Nanobody variants against a bacterial DUF5615 domain-containing protein

Target sequence: MRYYLDEDLSPLAAQTARAHGVDATCSHECGRNGASDDAQLAFAAAEGRVMVTRNARDYCRFTEEFQRLGLPHAGLLLVPPSLPNDAPWRIGLALVQYDRAHPQGMAPYMVDYLRPPTAEK

Starting nanobody, numbered sequentially along the chain: QVQLQESGGGLVQPGGSLRLSCAASGLIDRIYLMSWYRQAPGKERELVATTNADGTRIQYADSVKGRFTISRDNAKNTVSLQMNSLKPEDTAVYYCNLIATRRGRVLEYWGQGTQVTVSS

The predicted pose of the binder on its target:
Amino acid sequence: MRYYLDEDLSPLAAQTARAHGVDATCSHECGRNGASDDAQLAFAAAEGRVMVTRNARDYCRFTEEFQRLGLPHAGLLLVPPSLPNDAPWRIGLALVQYDRAHPQGMAPYMVDYLRPPTAEK
Amino acid sequence: QVQLQESGGGLVQPGGSLRLSCAASGLIDRIYLMSWYRQAPGKERELVATTNADGTRIQYADSVKGRFTISRDNAKNTVSLQMNSLKPEDTAVYYCNLIATRRGRVLEYWGQGTQVTVSS
Repeated sequence: MRYYLDEDLSPLAAQTARAHGVDATCSHECGRNGASDDAQLAFAAAEGRVMVTRNARDYCRFTEEFQRLGLPHAGLLLVPPSLPNDAPWRIGLALVQYDRAHPQGMAPYMVDYLRPPTAEK
Repeated sequence: QVQLQESGGGLVQPGGSLRLSCAASGLIDRIYLMSWYRQAPGKERELVATTNADGTRIQYADSVKGRFTISRDNAKNTVSLQMNSLKPEDTAVYYCNLIATRRGRVLEYWGQGTQVTVSS
């Protein structure tokens, strides 16, 4: 799968995931900081990327809107409070763990949570 | 294929008004979002205003709230930005942005930008 991280997530999370062979980028690296959340989701969808964010309420609402309108959507992956922003490499490792656990990918409009990584290195 | 043409920029005194307009041409199946962004020299591009297709969800940057009004004309595929009570800090290149569908794909389009300068 390919991933797109929200502006609120550190570029280091995407960099950590890429270091482990996972295709991840972020709003920071794509020059998309300051775009609205629905525009961010549209960009992720257009790129065929799973949207990765901490903002569950807004992105779940926009996921429902995308489904109702028949807009493309590659999946939504939420960062839980147990993966805080002060350890961004752990968010990247959690993404790697998720990617390896789901070789079939996410279904369109699927919503799921990252889990804390079991690998610390 | 799709082109966005911005108009209405220019030089205006503080406290003045301008109306920006953006017309979309080309093949579009459905418009999802129409937005205005701006970029001042040495700053990152920022969202100014955005509207969804039916106008039920409109957002403004805090710095322009109460002074700027976004509107759209669905029949002409046009979005406008009425800018009142302009300040020197509103000086920027203003870009029209369109998120739309074409043949089952979501596509993003940008205009070329129009300069707005607020100066005595």

All structures and binding outcomes described here were computational estimates, and none was measured.

(1) The predicted effect of L33S on the starting design was a large decrease in binding. L33, in CDR1, had packed against D38 and A39 in a target helix, whereas the serine candidate could not be placed reliably on the target. Serine is short and polar, and probably could not cover the surface that leucine had buried. The starting sequence remained the working design.

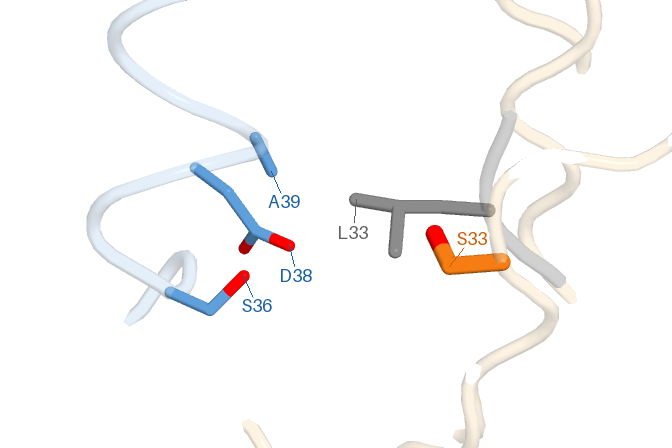
L33S near target S36, D38 and A39, with the old side chain in gray, the new one in orange and target residues in blue. Throughout, dashed lines are the polar contacts of just the one model drawn; the text follows the consensus of the predictions, so the two can differ.

(2) The R57I+I99V candidate seemed, by prediction, to bind far less strongly than the working design. R57, in CDR2, had formed salt bridges with target D38 and E65 and rested against F62, while I99, in CDR3, had lain on target A39 and A42. No dependable binding geometry emerged. Isoleucine cannot pair with acidic groups and valine offers less packing surface, so either swap could have been responsible.

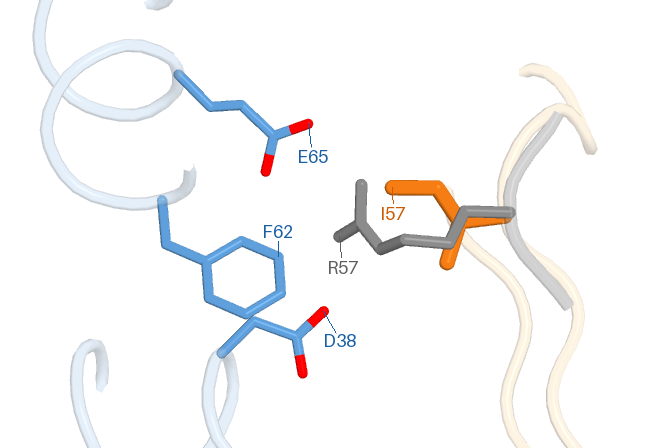
R57I with target D38, F62 and E65, the variant laid onto the earlier design's pose.

(3) When L33R+G104F was examined, predicted binding was greatly diminished. The pair put a charged side chain where L33 had covered target D38 and A39, and a bulky ring at G104, a CDR3 residue that had only grazed target P72. The candidate's position on the target was uncertain. A nearby aspartate was apparently not enough to make arginine useful here, although the loss of glycine's flexibility could also have disturbed the loop.

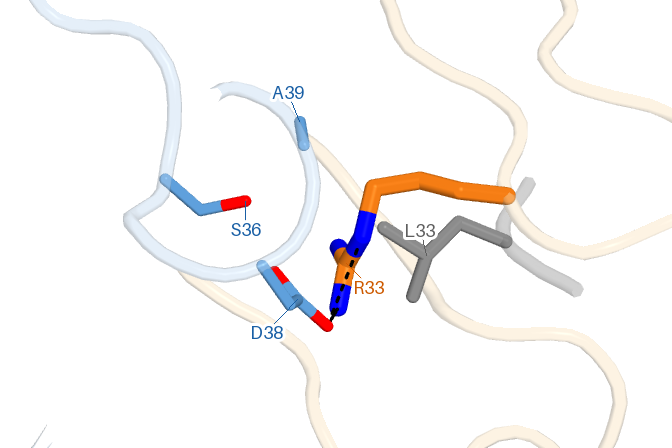
L33R beside target S36, D38 and A39.

(4) For R57Y+I99W, binding was expected to fall sharply. Tyrosine removed the positive charge facing target D38 and E65, and tryptophan brought a much larger side chain to A39 and A42. With no reliable complex to inspect, lost charge pairing could not be distinguished from crowding.

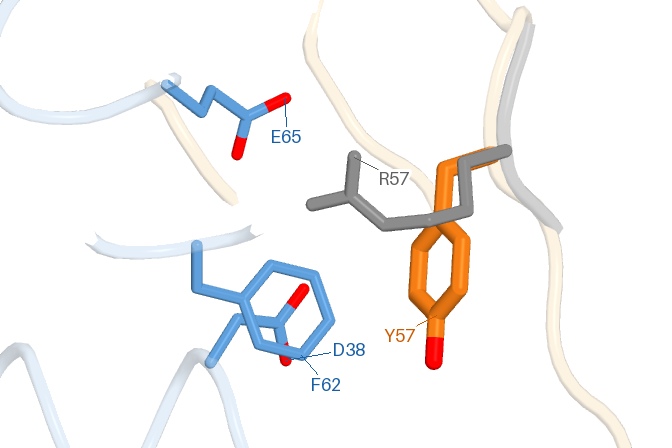
R57Y with target D38, F62 and E65, the variant laid onto the earlier design's pose.

(5) The predicted effect of V106L was a large increase in binding. In CDR3, V106 had packed against target A42, A46 and P72. Leucine retained A42 and P72 and exchanged A46 for F66. Its longer nonpolar side chain probably fitted better into this hydrophobic patch, which is shared by the target's helices and the loop bearing P72. This candidate became the working design.

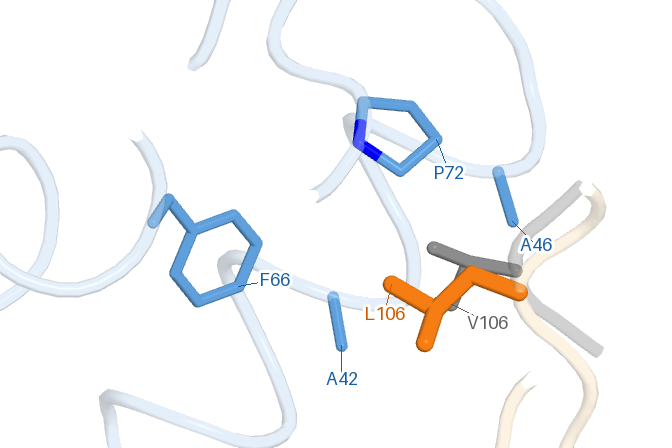
V106L among target A42, A46, F66 and P72.

(6) The R57N+L106Y candidate appeared in the prediction to bind much more weakly than the working design. No trustworthy arrangement of the complex was found. Asparagine lacks the reach and charge with which R57 had engaged target D38 and E65, and tyrosine may have been too large or polar for leucine's place against A42, F66 and P72. Their separate effects remained unknown.

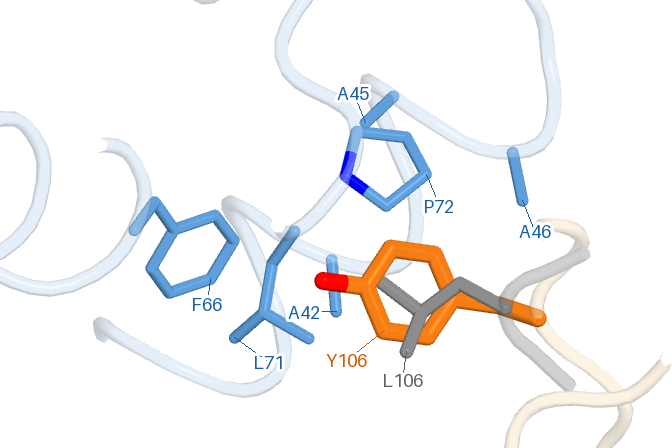
L106Y with target A42, A45, A46, F66, L71 and P72.

(7) With I99F+T101V, predicted binding was greatly enhanced. F99 preserved isoleucine's packing on target A39 and A42 and extended it to F43. Position 101, also in CDR3, only brushed target L71, whether it held threonine or valine. An aromatic ring suits a surface of small alanines beside a phenylalanine, which offered a plausible explanation, but neither swap was tested alone. Both were carried into the working design, now V106L+I99F+T101V relative to the start.

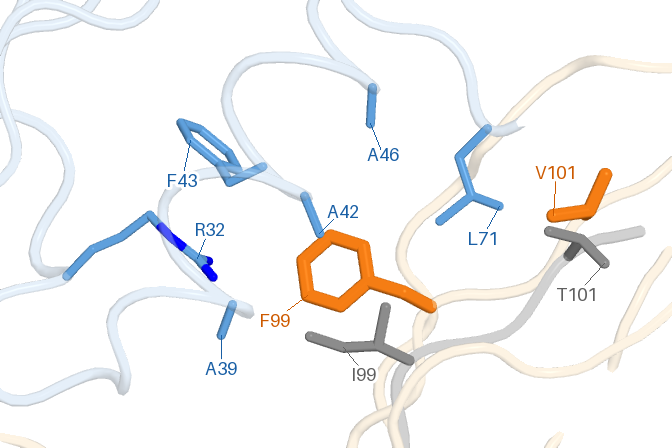
I99F+T101V with target R32, A39, A42, F43, A46 and L71.

(8) For F99V+V101N, the model expected a steep drop in binding. The pair removed the ring lying on target A39, A42 and F43 and placed a polar amide near L71, and the candidate had no well-defined placement. Valine was probably too short to span the patch, though asparagine may have contributed as well.

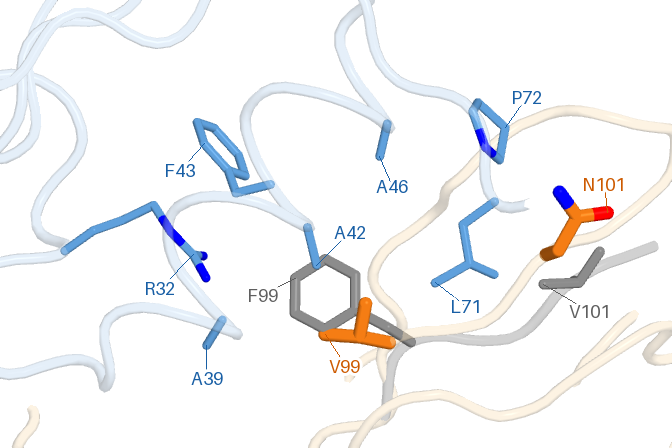
F99V+V101N near target A39, A42, F43 and L71, the variant laid onto the earlier design's pose.

(9) The predicted change for E108W was a large loss of binding. E108, in CDR3, had formed a salt bridge with R32 in a target loop. The tryptophan candidate yielded no reliable complex. Because this swap was made alone, it suggested that the negative charge was important, that the bulky ring was poorly accommodated, or both.

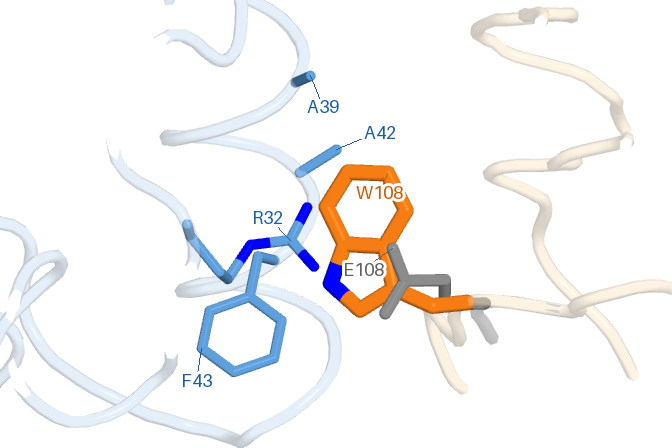
E108W near target R32, A39, A42 and F43, the variant laid onto the earlier design's pose.

(10) It seemed from the prediction that R57P bound far less strongly than the working design. R57 had paired with target D38 and E65 and packed on F62, despite lying close to the like-charged R61. Proline made no persistent contact. Elsewhere, the binder's Y32, in CDR1, lost its packing on target D38 and E65, F99 shifted from A39 toward A46, and the binder's Q59 came to rest on target S36. Losing the salt bridges, perhaps together with proline's constraint on the backbone, apparently unsettled the wider interface.

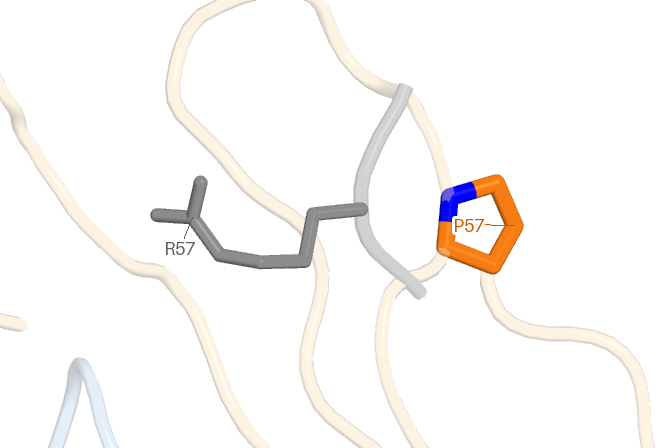
R57P, with the old binder laid onto the new pose and no target residue close enough to be drawn.

(11) On examination of R57S+L107D, predicted binding was diminished. S57 only skimmed target D38, without the salt bridges or the F62 contact, and the binder's Y32 again lost its packing on D38. Position 107, in CDR3, went from having no lasting contact to lightly touching target A46. The missing arginine was the likelier cause, but the contacts did not explain why this decline was milder than with the other replacements of R57.

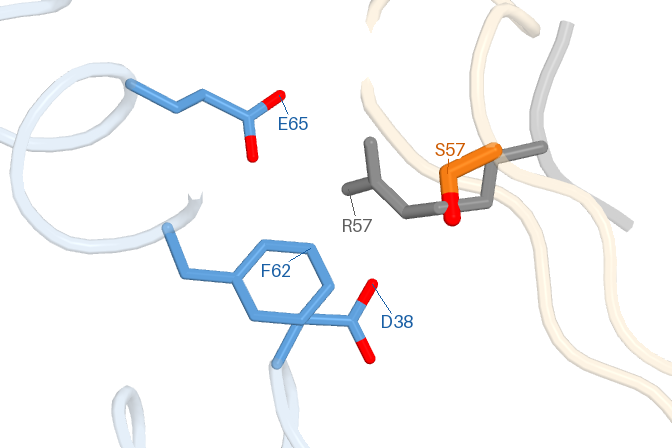
R57S beside target D38, F62 and E65.

(12) For F99Y+L106G, binding was expected to fall substantially. Y99 gained a hydrogen bond to target R32 and kept A42 and F43, but left A39. In the working design L106 packed on target A42 and P72, whereas glycine made only glancing contact with A46 and P72. The binder's Y32 also lost its hydrogen bond to E65 and its packing on D38 and E65, while R57 gained packing on D38. The added contacts apparently did not compensate, and the loss could not be assigned to one swap.

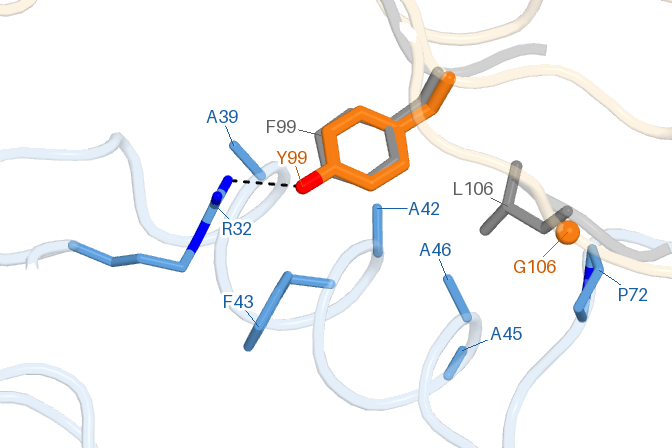
F99Y+L106G with target R32, A39, A42, F43, A46 and P72.

(13) The computed effect of R57W was a large decrease in binding. Tryptophan formed a hydrogen bond to target D38, but the salt bridges to D38 and E65 and the packing on F62 disappeared, as did the packing of the binder's Y32 on D38. This suggested that a large, neutral hydrogen-bond donor could not stand in for a positive charge between these acidic residues.

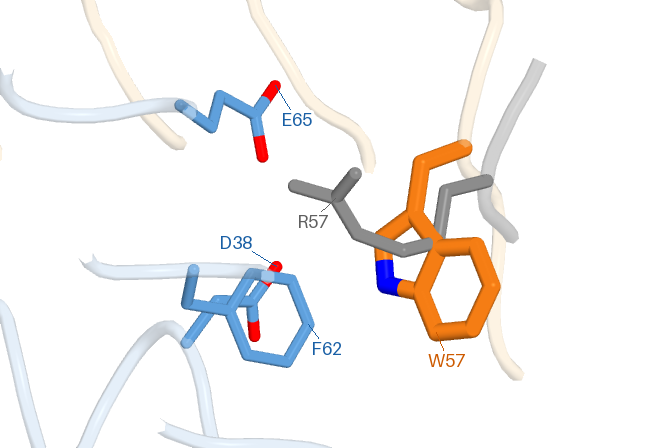
R57W beside target D38, F62 and E65.

(14) The Y32Q+Q59F candidate appeared by computation to bind far more weakly than the working design. The binder's Y32 had packed against target D38, A42, E65, F66, L69 and L71 and hydrogen-bonded to E65, while Q59, in CDR2, had been only marginally in contact with S36 and D38. The candidate could not be positioned with confidence. Glutamine probably could not replace so broad an aromatic surface, although an effect of F59 was not excluded.

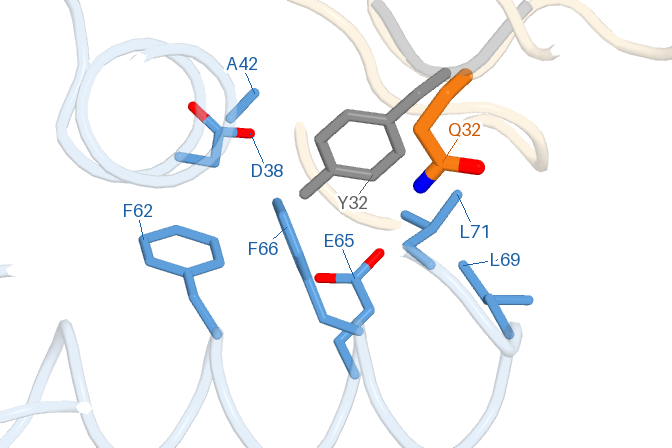
Y32Q among target D38, A42, F62, E65, F66, L69 and L71.

(15) When T50Q was examined, predicted binding was essentially unaffected. T50, in CDR2, had scarcely reached target S36, whereas the longer glutamine formed hydrogen bonds to S36 and D38. These may have done little more than replace hydrogen bonds to water. The swap was not carried forward.

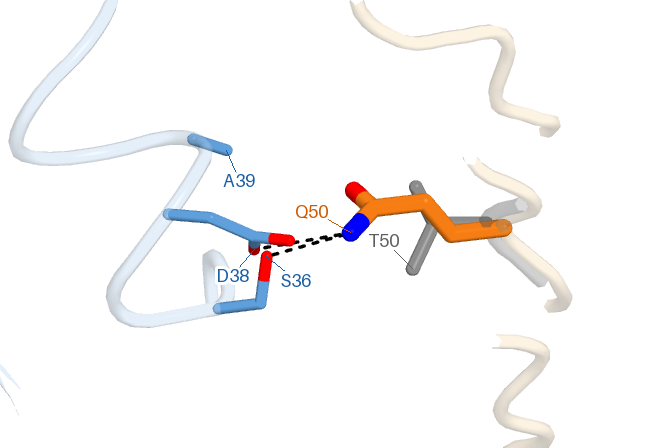
T50Q near target S36, D38 and A39.

(16) For Y32F+F99Y, the model expected a marked fall in binding. The binder's F32 still packed on target A42, F66, L69 and L71, but lost the hydrogen bond to E65 and the packing on D38 and E65. Y99 again hydrogen-bonded to target R32 and gave up A39. In effect, a hydroxyl was removed from one ring and added to another. The result suggested that the original arrangement suited the target better, without showing which swap mattered more.

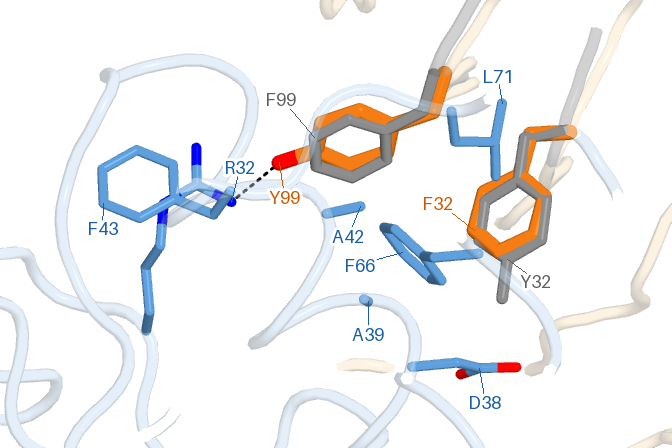
Y32F+F99Y with target R32, D38, A39, A42, F43, F66 and L71.

The best design overall was candidate 7, which carried I99F+T101V+V106L. It was predicted to bind far better than the starting nanobody, with a confidently modelled interface.

Final sequence: QVQLQESGGGLVQPGGSLRLSCAASGLIDRIYLMSWYRQAPGKERELVATTNADGTRIQYADSVKGRFTISRDNAKNTVSLQMNSLKPEDTAVYYCNLFAVRRGRLLEYWGQGTQVTVSS

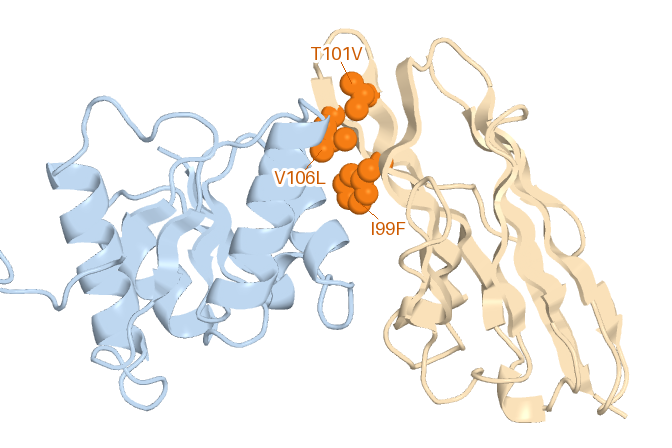
The whole final complex, with the target in pale blue, the binder in pale orange and the side chains that differ from the start as orange spheres.

The predictions favored a binder that covered the target's nonpolar helical surface and matched the charges beside it. In CDR3, this meant a leucine at 106 against target A42 and P72, and a phenylalanine at 99 across A39, A42 and F43, the latter introduced together with valine at 101. In CDR1, they favored keeping leucine at 33 on target D38 and A39, and tyrosine at 32, with its ring on F66, L69 and L71 and its hydroxyl available to E65. The binder's R30 also hydrogen-bonded to the backbone of target L69, but was never varied. The favored charges were arginine at 57, facing target D38 and E65, and glutamate at 108, facing target R32.

The predictions argued against neutral replacements for either charge and against serine at 33. Less directly, since these swaps came in pairs, they disfavored arginine at 33, glutamine or phenylalanine at 32, valine, tyrosine or tryptophan at 99, and glycine or tyrosine at 106. New hydrogen bonds from positions 50, 57 or 99 never came with better predicted binding, whereas the improved candidates had added nonpolar surface while preserving the existing salt bridges.